# Mutating a minibinder against a bacterial DUF411 domain

The surface this binder covered, on a bacterial DUF411 domain-containing protein, ran from a helix with exposed methionine and leucine side chains, past a short proline-rich turn of helix, to loops carrying serine, cysteine and histidine. The binder was a 66-residue minibinder that met it with its first and third helices.

Target: MKTLAFLLSLLAFQALAGELTAYYSPSCGCCSKYFSRLERDGFNVKRVEVSPERLMEIKSQLGVPPQLRSCHTMVYEGRFIEGHVPPEGVRRVLKDRSLKGVASPHGRDSAMGGYEKQYETVRR

Starting binder: NRLYNLFKRVYDYQKREFERRARRLRRRRGGSGTPEEQFQEDLEEIVPPDRLAWFRMMQEYLERHA

This is the structural model for those sequences.
């Protein structure tokens, strides 16, 4: 009884987690590891391959800062997640509807397919 | 061309960021050729690996549509 109720609670929690739509270009080498790491950490990631041209249009529509743009962008309810933003920053986008998005600068952790340690918020 | 101008603007913003690393590399190694020629020769060392394919894609797009 208690074990079944615990498992059902875990399933319900996962079903309530928001879906991140991850747009990426065909040449994105490091993003697959990043998406997989997010999935292992409990995030729901829907991967959508798009042309580089379409990806650039998506980033522009979302207001992603030009200097931070790379080969993938995640979106939740019109809010962007640009770069290898750590789980804390991803959770900010899930919770804070006032944000335009969050972004991480590039660094060694991004190159390895991991999380950056820092992220910045971008306001509307 | 609107898409060309968008690619050009984004490329130029990112290239300015990478130029700091390029200048450091040129100082450490020395070299011949213009700064732009050396930038292109050393691109794989200047641009972070997770950005390289995207940056090259933008260069190729701009060259093709110039």
């Amino acid at each position: 009884m208690k074990t079944l109720a615990f498992l059902l609670s875990l399933l319900a929690f996962q079903a309530l987690a928001g879906e991140l739509t991850a747009y990426y270009s065909p040449s994105c080498g490091c993003c697959s590891k990043y998406f997989s790491r997010l999935e292992r950490d409990g995030f729901n990631v829907k991967r959508v391959e798009v042309s580089p041209e379409r990806l650039m249009e998506i980033k522009s529509q979302l207001g992603v800062p030009p200097q931070l743009r790379s080969c993938h962008t995640m979106v939740y309810e019109g809010r962007f997640i640009e770069g290898h933003v750590p789980p804390e920053g991803v959770r900010r986008v899930l919770k804070d509807r006032s944000l335009k998005g969050v972004a991480s600068p590039h660094g060694r952790d991004s190159a390895m397919g991991g999380y950056e340690k820092q992220y910045e918020t971008v306001r509307r | 061309n609107r898409l060309y101008n968008l690619f050009k603007r984004v490329y130029d913003y990112q290239k300015r960021e990478f130029e700091r690393r390029a200048r450091r590399l040129r100082r450490r190694r020395g070299g011949s050729g213009t700064p732009e020629e050396q930038f292109q020769e050393d691109l794989e060392e200047i641009v972070p690996p997770d950005r390289l394919a995207w940056f090259r894609m933008m260069q190729e797009y701009l060259e093709r549509h110039a």

All structures and binding outcomes here came from computation, and none was measured. Each mutant was made from, and compared with, the best design so far.

## 1. L3N/F7V/R51Y

L3N/F7V/R51Y was predicted to destabilize the complex. In binder helix 1, L3 and F7 had rested against target E53, with F7 also covering M56, while R51 in helix 3 lay against target H106. The mutant could not be placed reliably. Less hydrophobic cover from helix 1 was a plausible cost, but the three mutations could not be separated.

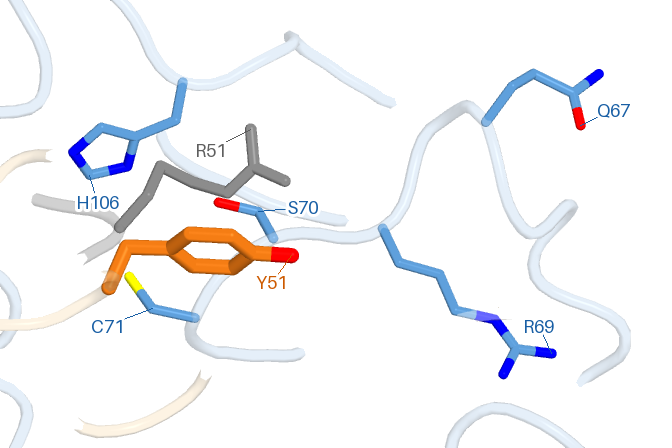
R51Y near target R69, S70 and H106, with the old side chain in gray, the new one in orange and target residues in blue. Throughout, dashed lines are the polar contacts of just the one model drawn; the discussion ignores those that don't recur across predictions.

## 2. Q14L

With Q14L, the binder was predicted to bind more weakly. Q14, in helix 1, had hydrogen-bonded to the target backbone at P66 and R69. Leucine has no polar group to do that, which probably explained the loss, although the mutant's own position was uncertain.

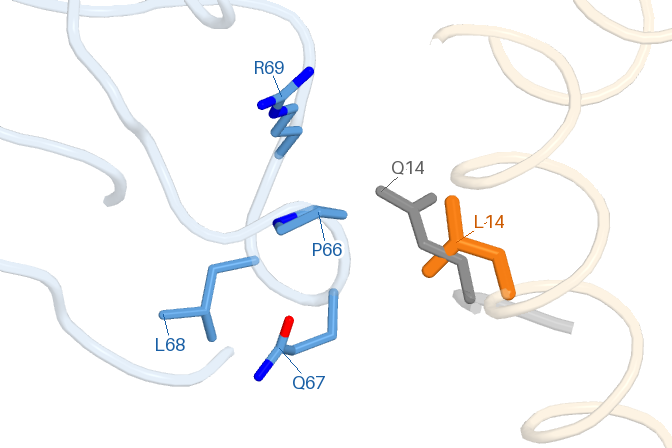
Q14L overlaid on the earlier pose, beside target P66, Q67, L68 and R69.

## 3. E17L

E17L was expected to hurt binding. E17, further along helix 1, had only grazed target Q67, and no dependable model of the mutant complex emerged. So slight a contact did not explain the result.

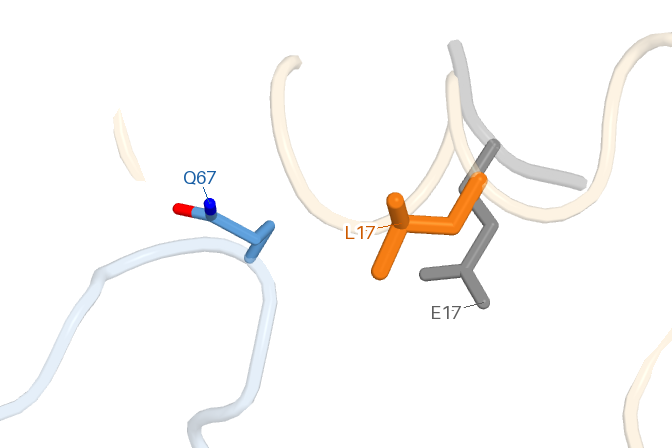
E17L superimposed on the earlier pose, next to target Q67.

## 4. D50E

D50E was predicted to leave binding about the same. D50, in helix 3, had touched target C30 and A111 and hydrogen-bonded to H106. The longer glutamate kept the charge but lay against H106 and G107 without that bond. Binder W54 also gained target R69 while losing P52 and L55. The gains and losses apparently balanced, and D50 stayed.

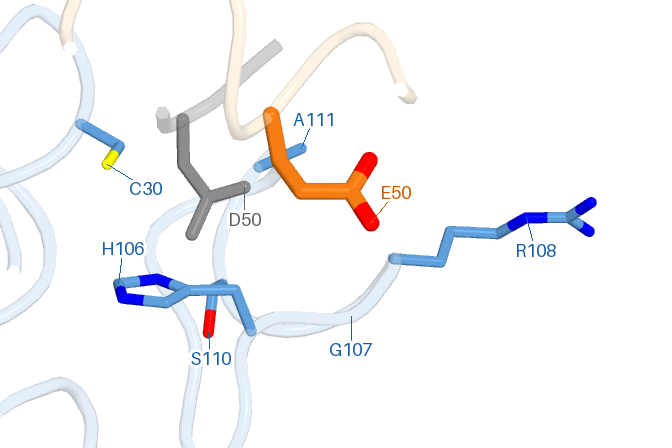
D50E among target C30, H106, G107 and A111.

## 5. W54H

The prediction for W54H was weaker binding. W54 sat at the heart of the helix 3 interface, against target P52, L55, M56, S70 and C71. The mutant had no well-defined placement, but a smaller, more polar histidine probably could not cover the same surface as tryptophan's fused rings.

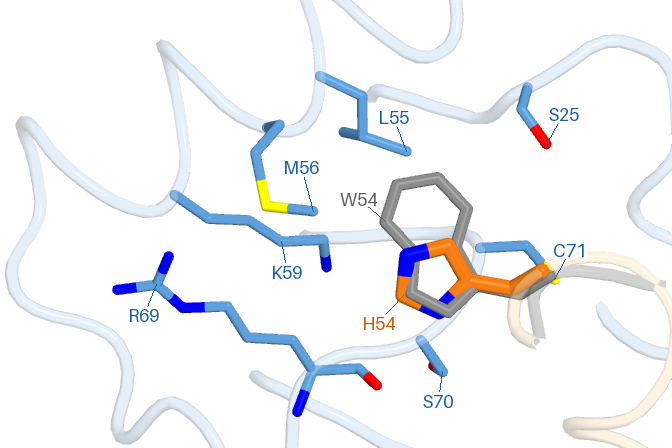
W54H laid onto the earlier pose, with target L55, M56, S70 and C71.

## 6. R51N

R51N was predicted to destabilize the complex. The long arginine had leaned on target H106, and the model with asparagine was too uncertain to assign contacts. Asparagine may have been too short to reach useful partners.

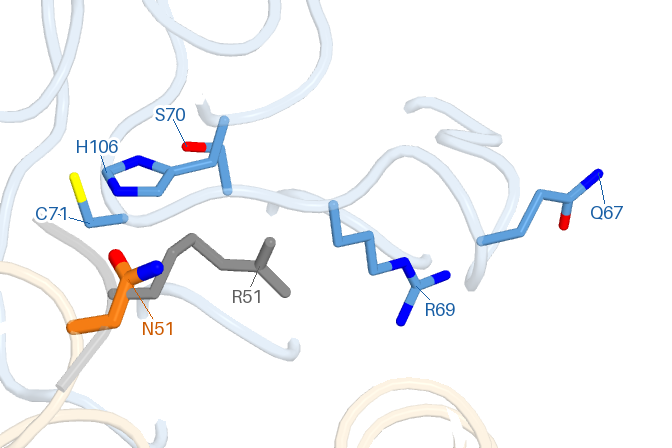
R51N near target R69, S70, C71 and H106.

## 7. L3F/F7W/M57I

Together, L3F/F7W/M57I were expected to hurt. L3 and F7 had covered target E53, F7 had also met M56, and M57 in helix 3 had touched P52. The replacements were all hydrophobic, yet no convincing arrangement was found. Larger rings or the branched isoleucine may have fitted this target helix poorly, but none was tested alone.

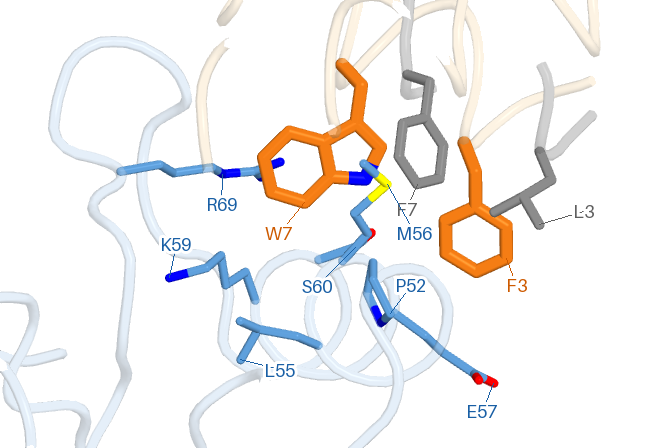
F7W and L3F beside target P52, L55, M56 and E57.

## 8. V10I

Adding a single carbon with V10I was predicted to make the binder bind more weakly. V10, in the middle of helix 1, had nestled against target M56, P66 and R69. The mutant's placement was unresolved, and crowding in that space was a reasonable guess at the cause.

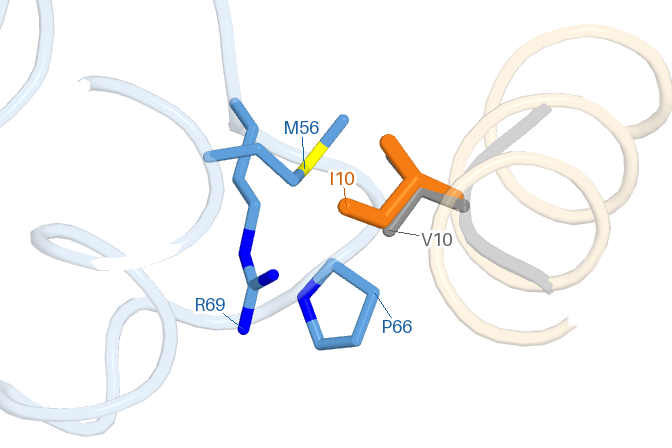
V10I overlaid on the earlier pose, among target M56, P66 and R69.

## 9. E17F

E17F was expected to hurt the interaction. It replaced the glutamate that brushed target Q67 with an aromatic ring, and gave no trustworthy pose. The contacts again offered little explanation. Since leucine had also fared worse, this peripheral site may have preferred a polar residue, perhaps for the binder's own helix.

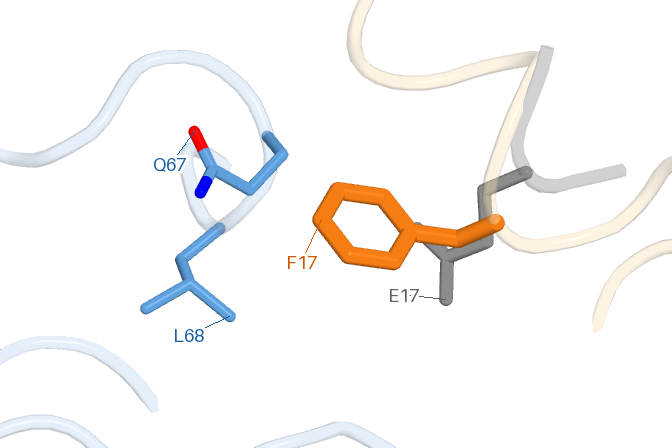
E17F superimposed on the earlier pose, near target Q67 and L68.

## 10. V10S

V10S was predicted to stabilize the complex greatly. Where valine had made nonpolar contact with target M56, P66 and R69, serine hydrogen-bonded to the P66 backbone. Binder R9 gained contact with P66, while W54 lost M56. Alongside the isoleucine result, this suggested a tight space suited to a small side chain that could satisfy a backbone polar group. V10S became the best design so far.

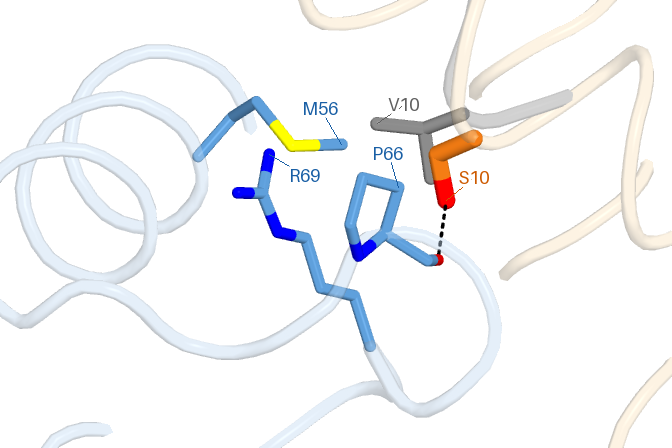
V10S with target M56, P66 and R69.

## 11. L6D/E37Q/W54Y

L6D/E37Q/W54Y was predicted to bind far more weakly. L6 in helix 1 had touched target M56 and S60, and W54 had by then covered S25, P52, L55, S70 and C71. E37, in helix 2, had no consistent target contact. The mutant could not be positioned with confidence. A charge beside M56 and a smaller ring at position 54 were both suspects, though neither was isolated.

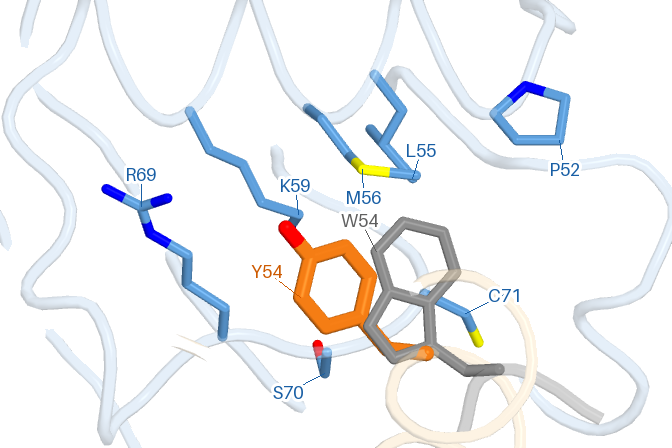
W54Y surrounded by target P52, L55, M56, S70 and C71.

## 12. Y13H

No real change in binding was predicted for Y13H. Histidine lay against target P66 and Q67 from helix 1, just as tyrosine had, which suggested that tyrosine's particular ring and hydroxyl were dispensable. The mutation was not carried forward.

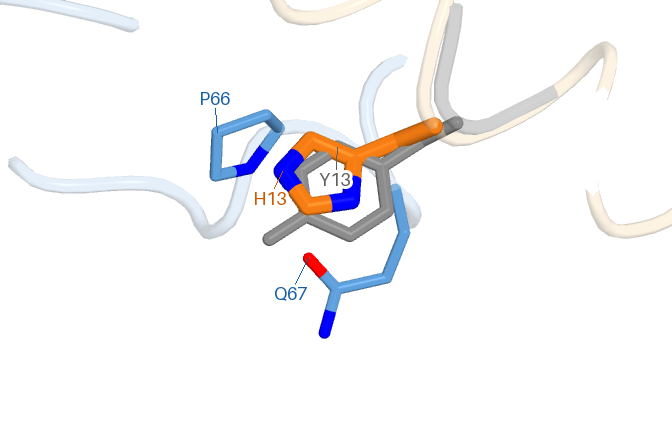
Y13H beside target P66 and Q67.

## 13. M58W

M58W was expected to hurt a great deal. In the best design so far, M58 in helix 3 only skimmed target M56, and the mutant had no reliable pose. A light contact need not mean spare room: rigid tryptophan may have disrupted the interface or the binder's own packing where flexible methionine fitted.

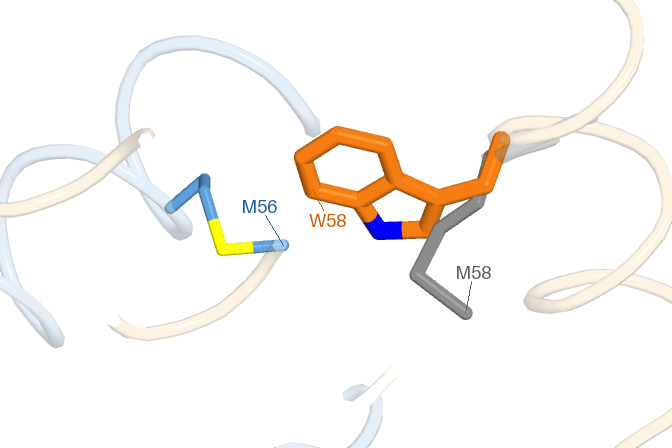
M58W laid onto the earlier pose, next to target M56.

## 14. F7K/Y13V/A53P

A large destabilization of the complex was predicted for F7K/Y13V/A53P. F7 had covered target E53 and M56, Y13 had met P66 and Q67, and A53 had been in marginal contact with S27. The new contacts could not be determined. Lysine removed an aromatic surface and proline could have distorted helix 3, but the blame could not be assigned to one mutation.

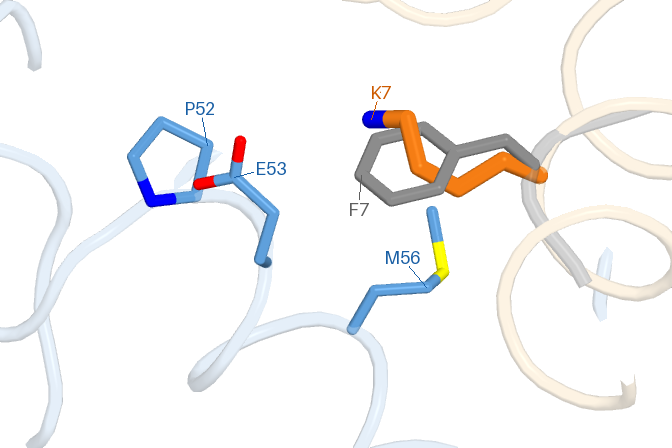
F7K overlaid on the earlier pose, near target P52, E53 and M56.

## 15. R51Q

With R51Q, the binder was predicted to bind more tightly. Arginine had only rested on target H106. Glutamine kept that contact, added S70 and hydrogen-bonded to the R69 backbone. Binder P48 gained target H106 and G107, and D50 gained a hydrogen bond to the G29 backbone, while D50 lost A111 and W54 lost S25.

Glutamine's extra carbon may have given its amide a reach that asparagine lacked, although R51N had been tested before V10S was present. R51Q was kept, joining V10S.

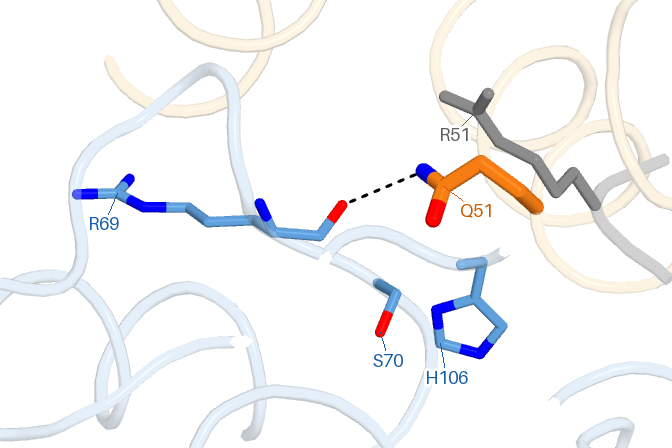
R51Q with target R69, S70 and H106.

## 16. Y13A/V47A/D50E

Y13A/V47A/D50E was predicted to stabilize the complex and was kept. A13 retained target P66 but gave up Q67, and loop position 47 had no lasting target contact before or after. D50 had lain against target G29, C30 and C71, hydrogen-bonding to the G29 and C30 backbone. E50 instead touched S70 and H84, hydrogen-bonded to S110 and formed a backbone-to-backbone hydrogen bond with C71, though it came close to the like charge of E116.

Helix 1 changed partners too. S10 traded its P66 hydrogen bond for one to R69, E17 settled against Q67, and R21 hydrogen-bonded to the P105 backbone, while L6 lost S60 and R9 lost P66. The smaller alanines may have let the binder reseat itself. D50E alone had been neutral in the starting design, so the gain could only be credited to the combination in this background.

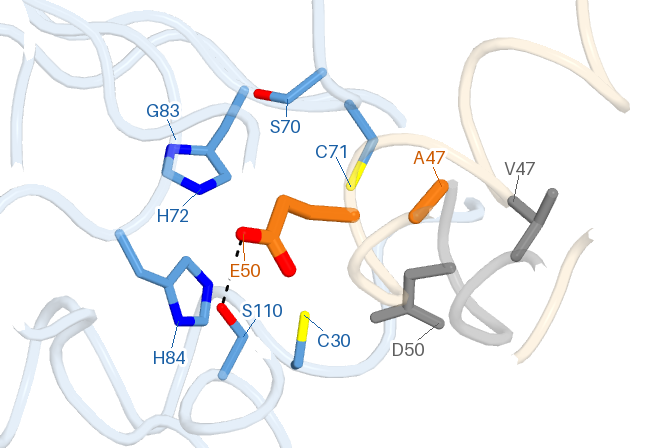
D50E and V47A, with target S70, C71, H84 and S110.

## The final design and what this target wants

The best design overall carried V10S/Y13A/V47A/D50E/R51Q. It was predicted to bind far more tightly than the start, with a confidently modelled interface.

Final binder: NRLYNLFKRSYDAQKREFERRARRLRRRRGGSGTPEEQFQEDLEEIAPPEQLAWFRMMQEYLERHA

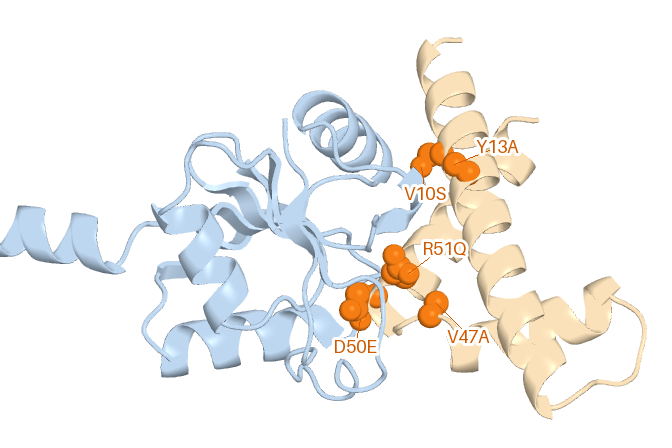
The final complex, with the target in pale blue, the binder in pale orange and side chains that differ from the start as orange spheres.

The predictions favored a hydrophobic face against the target helix bearing P52, E53, L55 and M56. Binder W54 was central, reaching across to target R69, S70 and C71, with L3, L6, F7, M57, M58 and Y61 around it. Tryptophan at 54 and methionine at 58 had the clearest support, since the other positions were changed only in combination or not at all.

Along the target stretch from P66 to C71, the predictions favored polar side chains of the right length: a small serine at binder position 10, and glutamines at 14 and 51 that reached the target backbone. Position 50 held an acidic residue, with glutamate and alanine at 13 favored only as part of a combination.

The changes to avoid were a shorter amide at 51, a smaller ring at 54, extra bulk at 10 or 58, and hydrophobic replacements at 14 or 17. On this surface, the predicted gains came with well-placed hydrogen bonds, and never with a larger hydrophobic side chain.